Side-chain replacements in a nanobody against a DUF995 protein

The target was a DUF995 domain-containing protein from Pseudomonadota: MKLNVCAARWSFAVATLAVAFNTTAADKGWLKLRGTALTQAFTNQDFGDGVHFAYQFLERGDLRGTDMGRPTQGYWRVAGSELCWRWTKSRDPEACYEVRQQGASIRLFLDGQEVLTGKLTPLSPKPMEVTR

The starting binder was a nanobody: ELQLVESGGGLVQAGGSLTVSCAASGRTRSVQSMAWSRQAPGKERELVAGIFFFGSTYYADTVKGRFTISRDNAKNTLYLQMNSLKPEDTAMYYCAASHGMFASRLEDFAYWGQGTQVTVSG

This is the structural model for those sequences.
């Protein structure tokens, strides 16, 4: 039997793995995220607590959202084992946090102290207007 | 380790103004939210005003428009400017701090000062 060679050399655009960050291993404790795992956990995600804040971590390093009903924007990046961000209207320098995950739940730490807790939710493609 | 010390309380006439201060020392870098609470004789402690890590503030309805909370991060000092004081503002005023960015309820604050007395006569 003769196969078309063009079909056999492809099959590579598939090996994208599902996120493993919400595995049940978190029942015992929290997993410290770092490097690529940290980038993948936050990219195109909404991080919020449903009450005070919702921050959207966009793929190219833009950060936007709201806190206490006020619009915010800034930039984010991953530096080794830390999630770093800076708000464009703040005079504060960039701050970097250690990140721990349990399922969809996230805890940020500064100097060993938990400073923020929330949940990751995949970003929906959001229209510019609030017509819904 | 983290210590909060209030000062500036005193006796003031109704309609007057007073500023209380809270100096934070020790492990101050990870403090994200701060607040003022008060406790009048025979009453439960209540939050009066608070400030989040990004500088947004909140106030109890009973003090809104009369009190202003502010924070000087360079001096690690929290302020409460109290204007148009009333006898019902008489209380022990306590400084509170949290490592959480959005602390807004009494149970969110792990660190407390010993308080400064404000007495409004008139």
């Amino acid at each position: 039997m003769k196969l078309n060679v063009c079909a056999a050399r492809w099959s590579f655009a598939v090996a994208t793995l599902a996120v493993a960050f919400n595995t049940t291993a978190a029942d015992k404790g929290w997993l410290k995220l770092r490097g690529t795992a940290l980038t993948q956990a936050f990219t195109n995600q909404d991080f919020g607590d449903g009450v005070h804040f919702a921050y959207q971590f966009l793929e190219r390093g833009d950060l936007r959202g709201t806190d206490m009903g006020r619009p915010t924007q800034g930039y984010w990046r991953v530096a080794g084992s830390e999630l770093c961000w800076r708000w464009t209207k703040s005079r504060d320098p960039e701050a970097c946090y250690e990140v721990r995950q349990q399922g969809a739940s996230i805890r940020l730490f500064l100097d060993g102290q938990e400073v923020l807790t929330g949940k990751l939710t995949p970003l929906s493609p959001k229209p510019m207007e609030v017509t819904r | 380790e983290l210590q909060l010390v209030e000062s500036g309380g005193g006796l003031v006439q109704a309609g007057g103004s007073l500023t209380v201060s809270c100096a934070a020392s020790g492990r101050t870098r990870s403090v994200q939210s701060m607040a003022w609470s008060r406790q009048a004789p025979g009453k439960e402690r209540e939050l009066v005003a608070g400030i989040f890590f990004f500088g947004s503030t909140y106030y109890a309805d009973t003090v809104k428009g009369r009190f202003t909370i502010s924070r000087d991060n360079a001096k690690n000092t929290l302020y409460l400017q109290m204007n148009s004081l009333k006898p019902e503002d008489t209380a022990m005023y306590y400084c509170a701090a949290s490592h959480g960015m959005f602390a807004s309820r009494l149970e969110d604050f792990a660190y407390w000062g010993q308080g400064t007395q404000v007495t409004v006569s008139g």

The site combined strands bearing target Y55, W87, Y97, V115 and L116 with loops bearing H52, F53, D67, M68 and D111. The binder met it with three loops: CDR1 around position 29, CDR2 around 54 and CDR3 around 101. Numbering ran sequentially along each chain, following no antibody scheme. All structures and effects on binding were computed, not measured. Each mutant was built on and compared with the current lead, initially the starting binder.

1. We began with M101Q+D108S. Binder M101 lay against target Y97, V115 and L116, with a backbone hydrogen bond to V115, while binder D108 had no steady contact. Predicted binding was reduced. No reliable pose emerged, so the loss of hydrophobic packing was only a plausible cause.

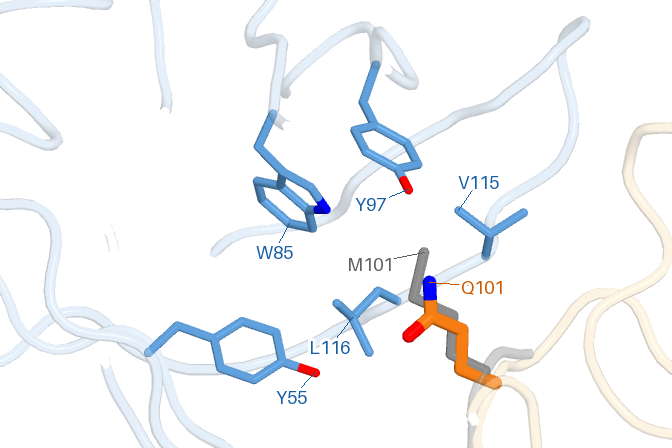
M101Q is shown near target Y97, V115 and L116, with the old side chain gray, the new one orange and target residues blue. The close-ups each come from a single predicted structure, whose polar contacts are dashed; the text follows the consensus of the predictions, so the two can differ.

2. R29L+G100K replaced an arginine salt-bridged to target D111 and a glycine that grazed target E114 and V115. The prediction was an improvement, making this the current lead. L29 only brushed target L110, and K100 remained peripheral. Elsewhere, the binder gained packing on target H52 and W85 but lost some contact with Q113, leaving no clear explanation.

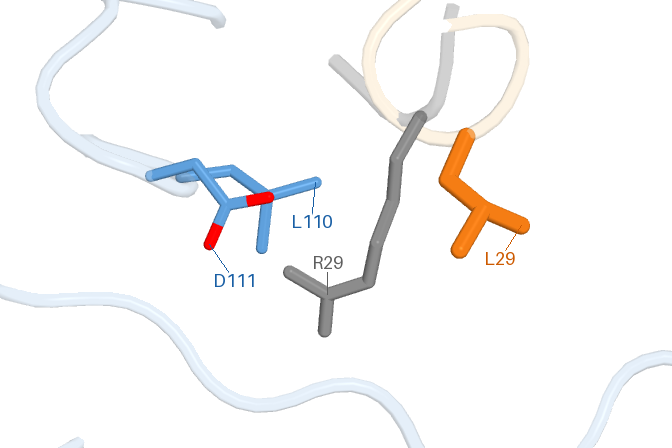
R29L is shown beside target L110 and D111.

3. H99N+F102N changed a histidine resting on target Q113 and a phenylalanine nestled among target H52, F53, D67 and L116. The mutant was predicted to lose much of its affinity. It could not be placed confidently, though stripping a ring from so many neighbours seemed a likely cost.

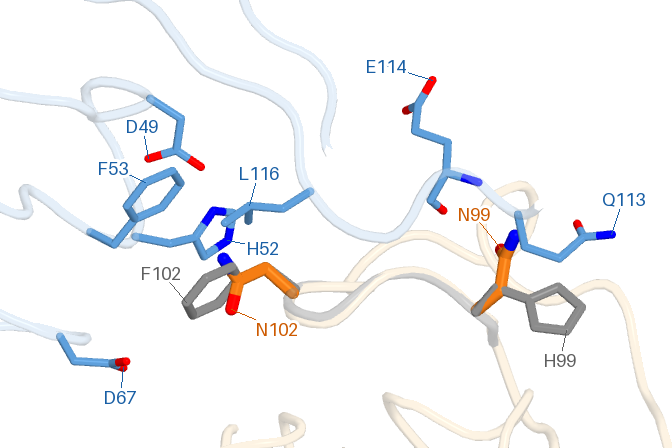
H99N+F102N is laid onto the earlier pose, near target H52, F53 and Q113.

4. In F53R+M101D, binder F53 had skimmed target D92 and Y97, and M101 had covered target W85, Y97, V115 and L116. Modelled binding fell sharply. In a different pose, R53 paired with target D67 but approached the positive R70, while D101 held no steady contact. The hydrophobic patch probably disfavored a charge.

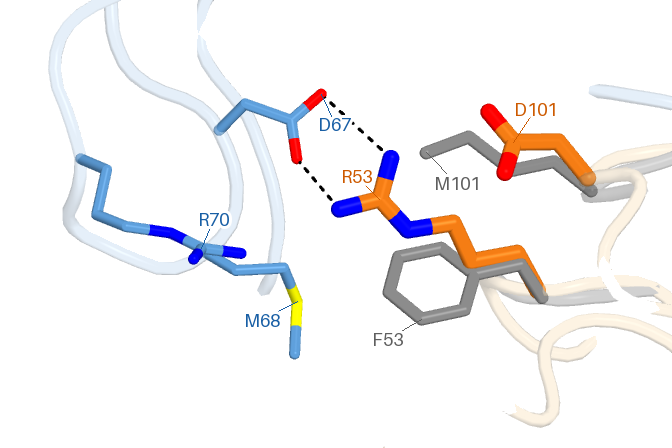
F53R+M101D is shown near target D67, M68 and R70, with the old binder laid onto the new pose.

5. Next came L29R+F53P+F54P. Binder L29 and F53 had made only glancing contacts, while F54 lay against target Y55, D67, W85 and W87. The computed result was a large improvement, and this became the current lead. R29 regained its salt bridge to target D111, P53 had no steady partner, and P54 rested on target D67, which binder S56 now hydrogen-bonded. Both the charge pair and a stiffer loop may have helped.

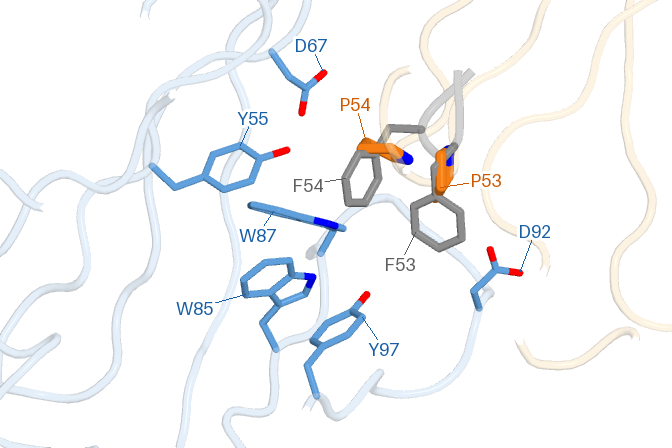
F53P+F54P is shown among target Y55, D67, W87 and D92.

6. F52L+P54N altered residues resting on target M68 and D67, respectively. The mutant lost predicted affinity. L52 still met target M68, and N54 hydrogen-bonded to target D67, so a polar bond perhaps failed to repay the lost aromatic surface or rigidity.

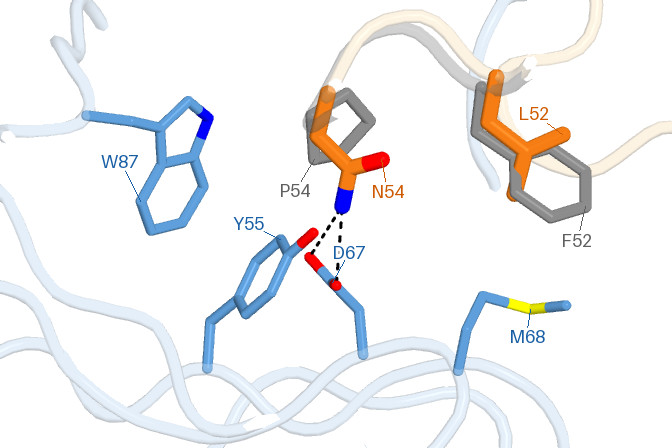
F52L+P54N appears beside target D67 and M68.

7. R29Y+S56R+F102V changed the salt bridge to target D111, a serine touching target D67 and M68, and the ring beside target H52 and F53. Predicted binding dropped steeply. Without a trustworthy pose, the three effects could not be untangled.

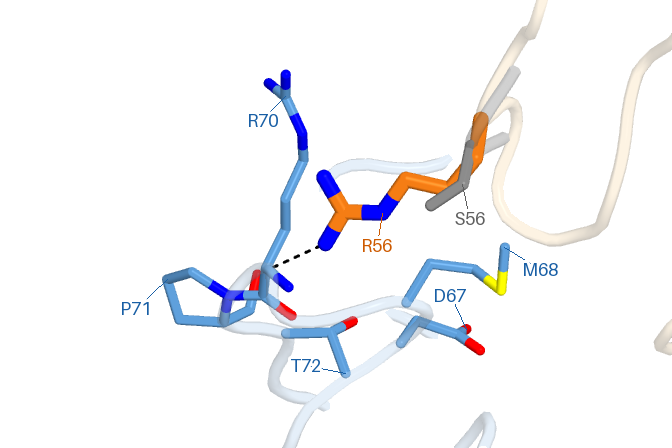
S56R appears near target D67, M68 and R70.

8. H99Y+F102L revisited the histidine on target Q113 and the ring among target H52, F53, D67, M68 and L116. The prediction was a large setback. Y99 kept its partner, but L102 reached only target H52 and F53, suggesting that leucine underfilled this pocket.

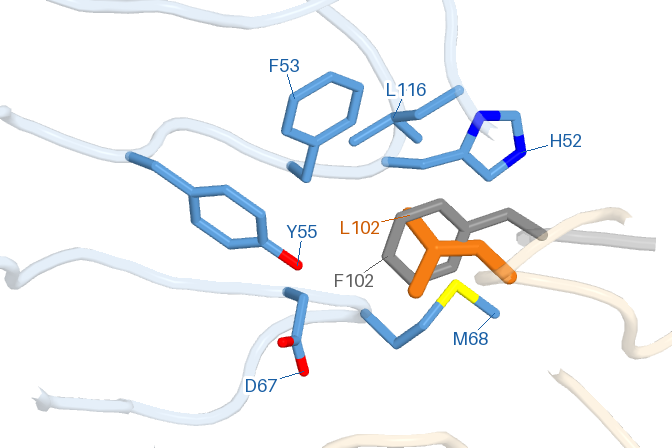
F102L is shown among target H52, F53, M68 and L116.

9. R29N+F102I replaced that same ring and the arginine paired with target D111. The mutant lost much of its modelled affinity. N29 formed no salt bridge, and I102 missed target D67 and M68. Hydrophobicity alone apparently could not substitute for a broad, flat ring.

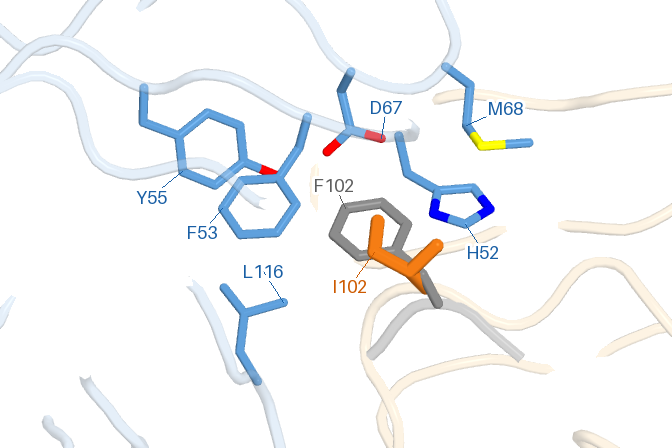
F102I is shown among target H52, F53, M68 and L116.

10. In P54L+S104T, the proline had rested on target D67 and the serine had no steady partner. Predicted binding improved, and this became the current lead. L54 reached target W87 as well as D67, T104 grazed target H52, and binder S56 lost its hydrogen bond. Leucine against tryptophan was a plausible gain, though neither replacement was tested alone.

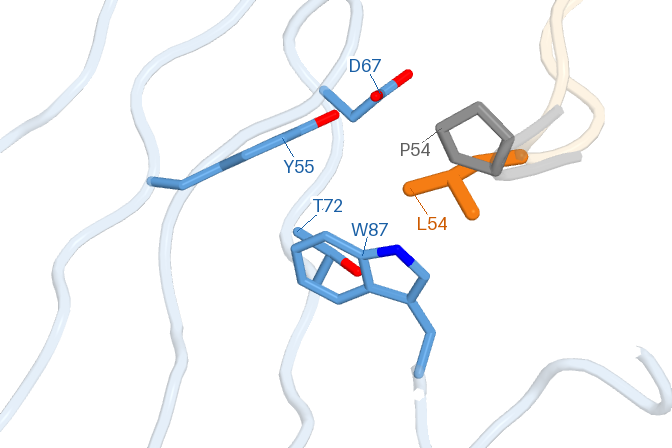
P54L appears beside target D67 and W87.

11. S30M+P53G+H99S changed residues that lay on target L110, brushed D92 and lay on Q113, respectively. The computed result was a setback. M30 and S99 both met target Q113, and S99 bonded to the backbone of target E114, but binder M101 lost its packing on target Y97 and V115. That loss may have outweighed the additions.

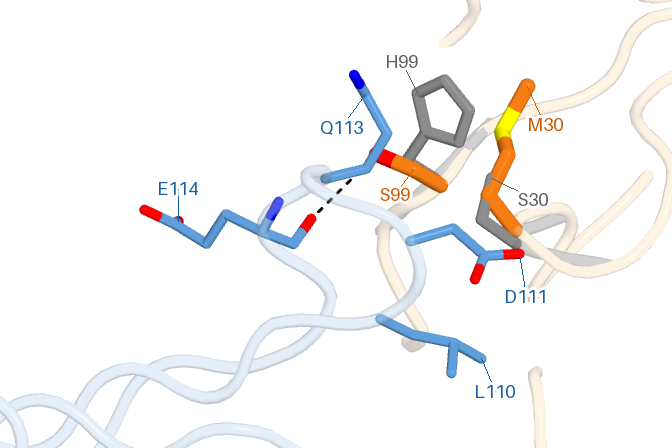
S30M+H99S appears near target L110, Q113 and E114.

12. R29S+P53E replaced the partner of target D111 and the proline near target D92. The mutant was expected to lose affinity. The salt bridge vanished, E53 sat close to target D92, and binder framework residue N73 lost its hydrogen bond to that aspartate. Repulsion between the acids probably contributed.

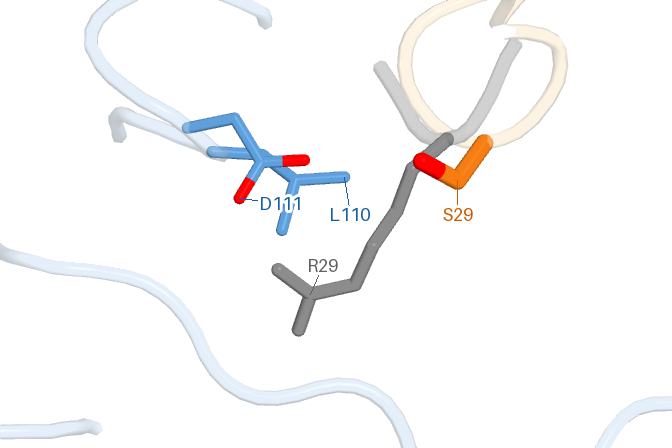
R29S is shown beside target L110 and D111.

13. R29V+S30G altered the residues resting on target D111 and L110. Predicted binding was about unchanged, and the current lead stayed. Both new residues made only faint contact, but binder R27 took over the salt bridge to target D111, which may have compensated.

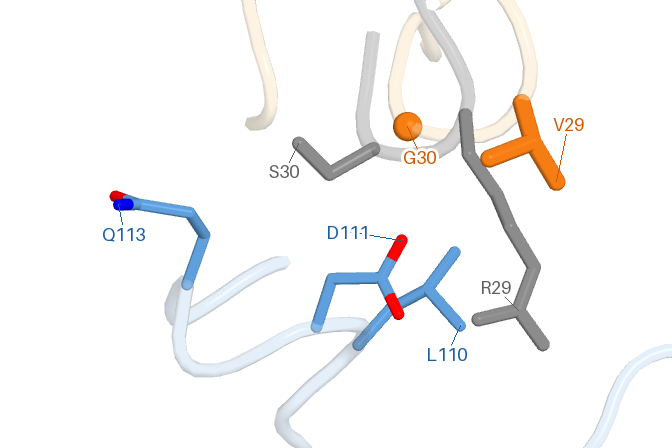
R29V+S30G is shown near target L110, D111 and Q113.

14. In Q32F+L54N+K100V, the glutamine had leaned on target V115, the lysine had grazed it, and the leucine had covered target D67 and W87. The prediction was a major setback. F32 added target L110, V100 stayed peripheral, and N54 hydrogen-bonded to target D67 and R70 but left W87. Polar bonds again seemed a poor trade, although the other replacements could have shared the blame.

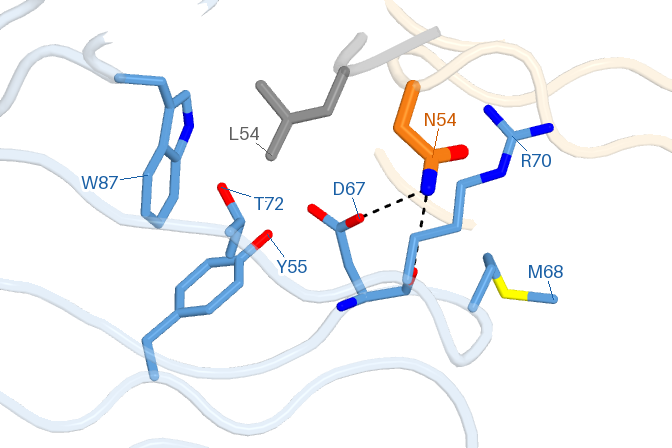
L54N appears among target D67, R70 and W87.

15. R29K+F52E changed the partners of target D111 and M68. The mutant lost computed affinity. K29 touched target D111 while binder R27 supplied the salt bridge. E52 still met target M68 but brought its negative charge near target D67, a likely penalty.

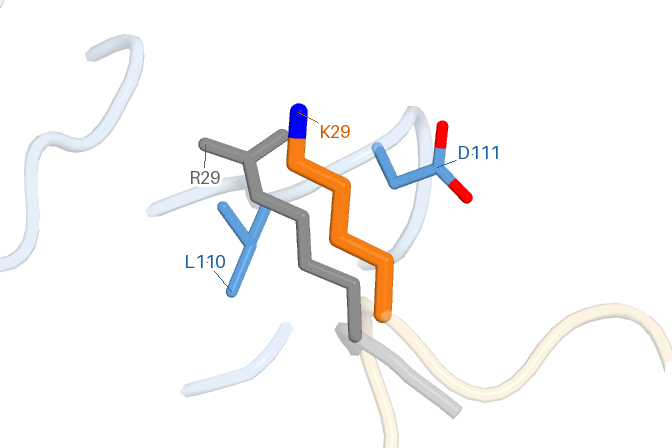
R29K appears beside target L110 and D111.

16. L54G+M101I replaced the leucine on target D67 and W87 and the methionine on target Y97, V115 and L116. Modelled binding was greatly reduced. I101 kept the methionine's contacts, whereas G54 merely skimmed target W87 and S90, pointing to lost packing or added flexibility at binder position 54.

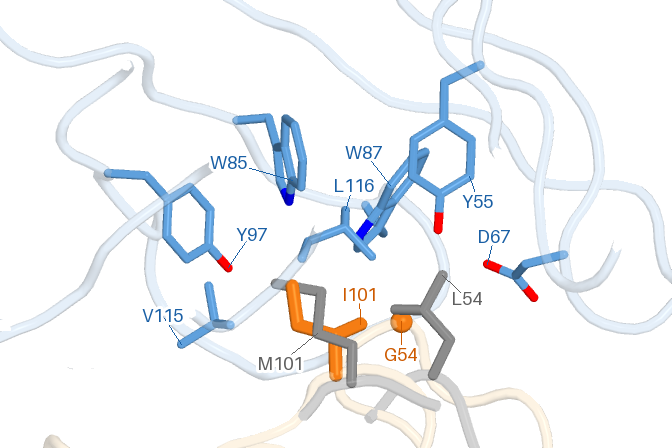
L54G+M101I is shown with target D67, W87, Y97 and V115.

17. S30M+L54I+F102N changed the serine on target L110, the leucine on target D67 and W87, and the pocket-filling phenylalanine. The predicted result was a setback. The pose shifted, and I54 added target Y55 and T72, but M30 had no steady contact and N102 hardly engaged the pocket. Losing the ring probably outweighed the new packing.

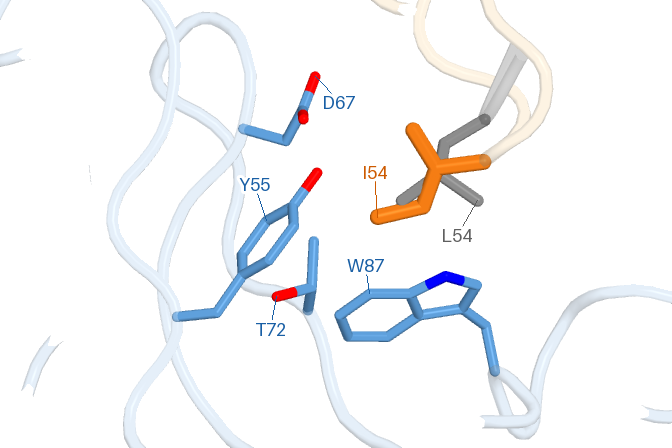
L54I is shown among target Y55, D67, T72 and W87.

18. L54G+R105E replaced the same leucine and an arginine with no steady target contact. The mutant was predicted to lose much of its affinity. G54 only brushed target W87, and E105 found no partner. This again implicated glycine, though an indirect effect of the charge reversal remained possible.

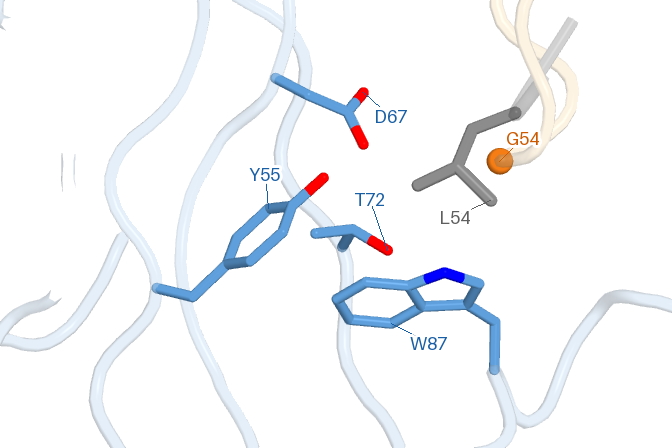
L54G is shown near target D67 and W87.

The best design overall was mutant 10, which carried F53P+F54L+G100K+S104T and ranked far above the start in predicted binding: ELQLVESGGGLVQAGGSLTVSCAASGRTRSVQSMAWSRQAPGKERELVAGIFPLGSTYYADTVKGRFTISRDNAKNTLYLQMNSLKPEDTAMYYCAASHKMFATRLEDFAYWGQGTQVTVSG

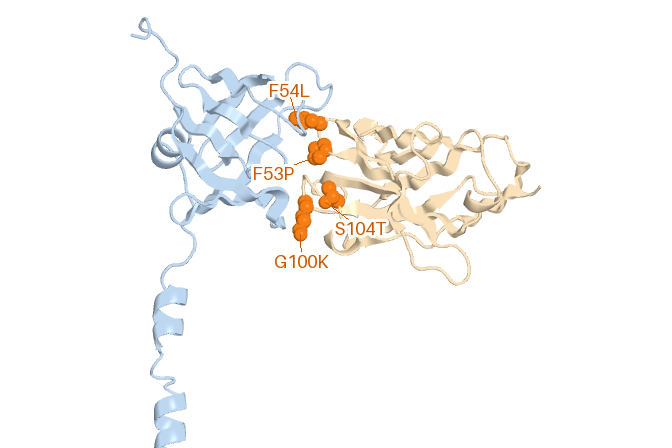
The final complex is shown with the target pale blue, the binder pale orange and side chains that differ from the start as orange spheres.

What did this target want? The predictions favored a hydrophobic CDR3 tip, with binder F102 among target H52, F53, D67, M68 and L116, and binder M101 lying on target Y97, V115 and L116 and bonding to the V115 backbone. Every mutant that changed either ranked lower, though always with other replacements present.

In CDR2, they favored phenylalanine at 52 against target M68, proline at 53, and a nonpolar leucine at 54 reaching target W87. In CDR1, arginine at 29 suited target D111, but it was not indispensable, and binder R27 could apparently stand in. Binder S30, Q32, S56, N73 and H99 supplied supporting contacts.

The predictions argued against acids near target D67 or D92, polar residues at binder 101, smaller side chains at 102, and glycine or asparagine at 54. Across these mutants, new hydrogen bonds seemed a poor exchange for the central hydrophobic packing.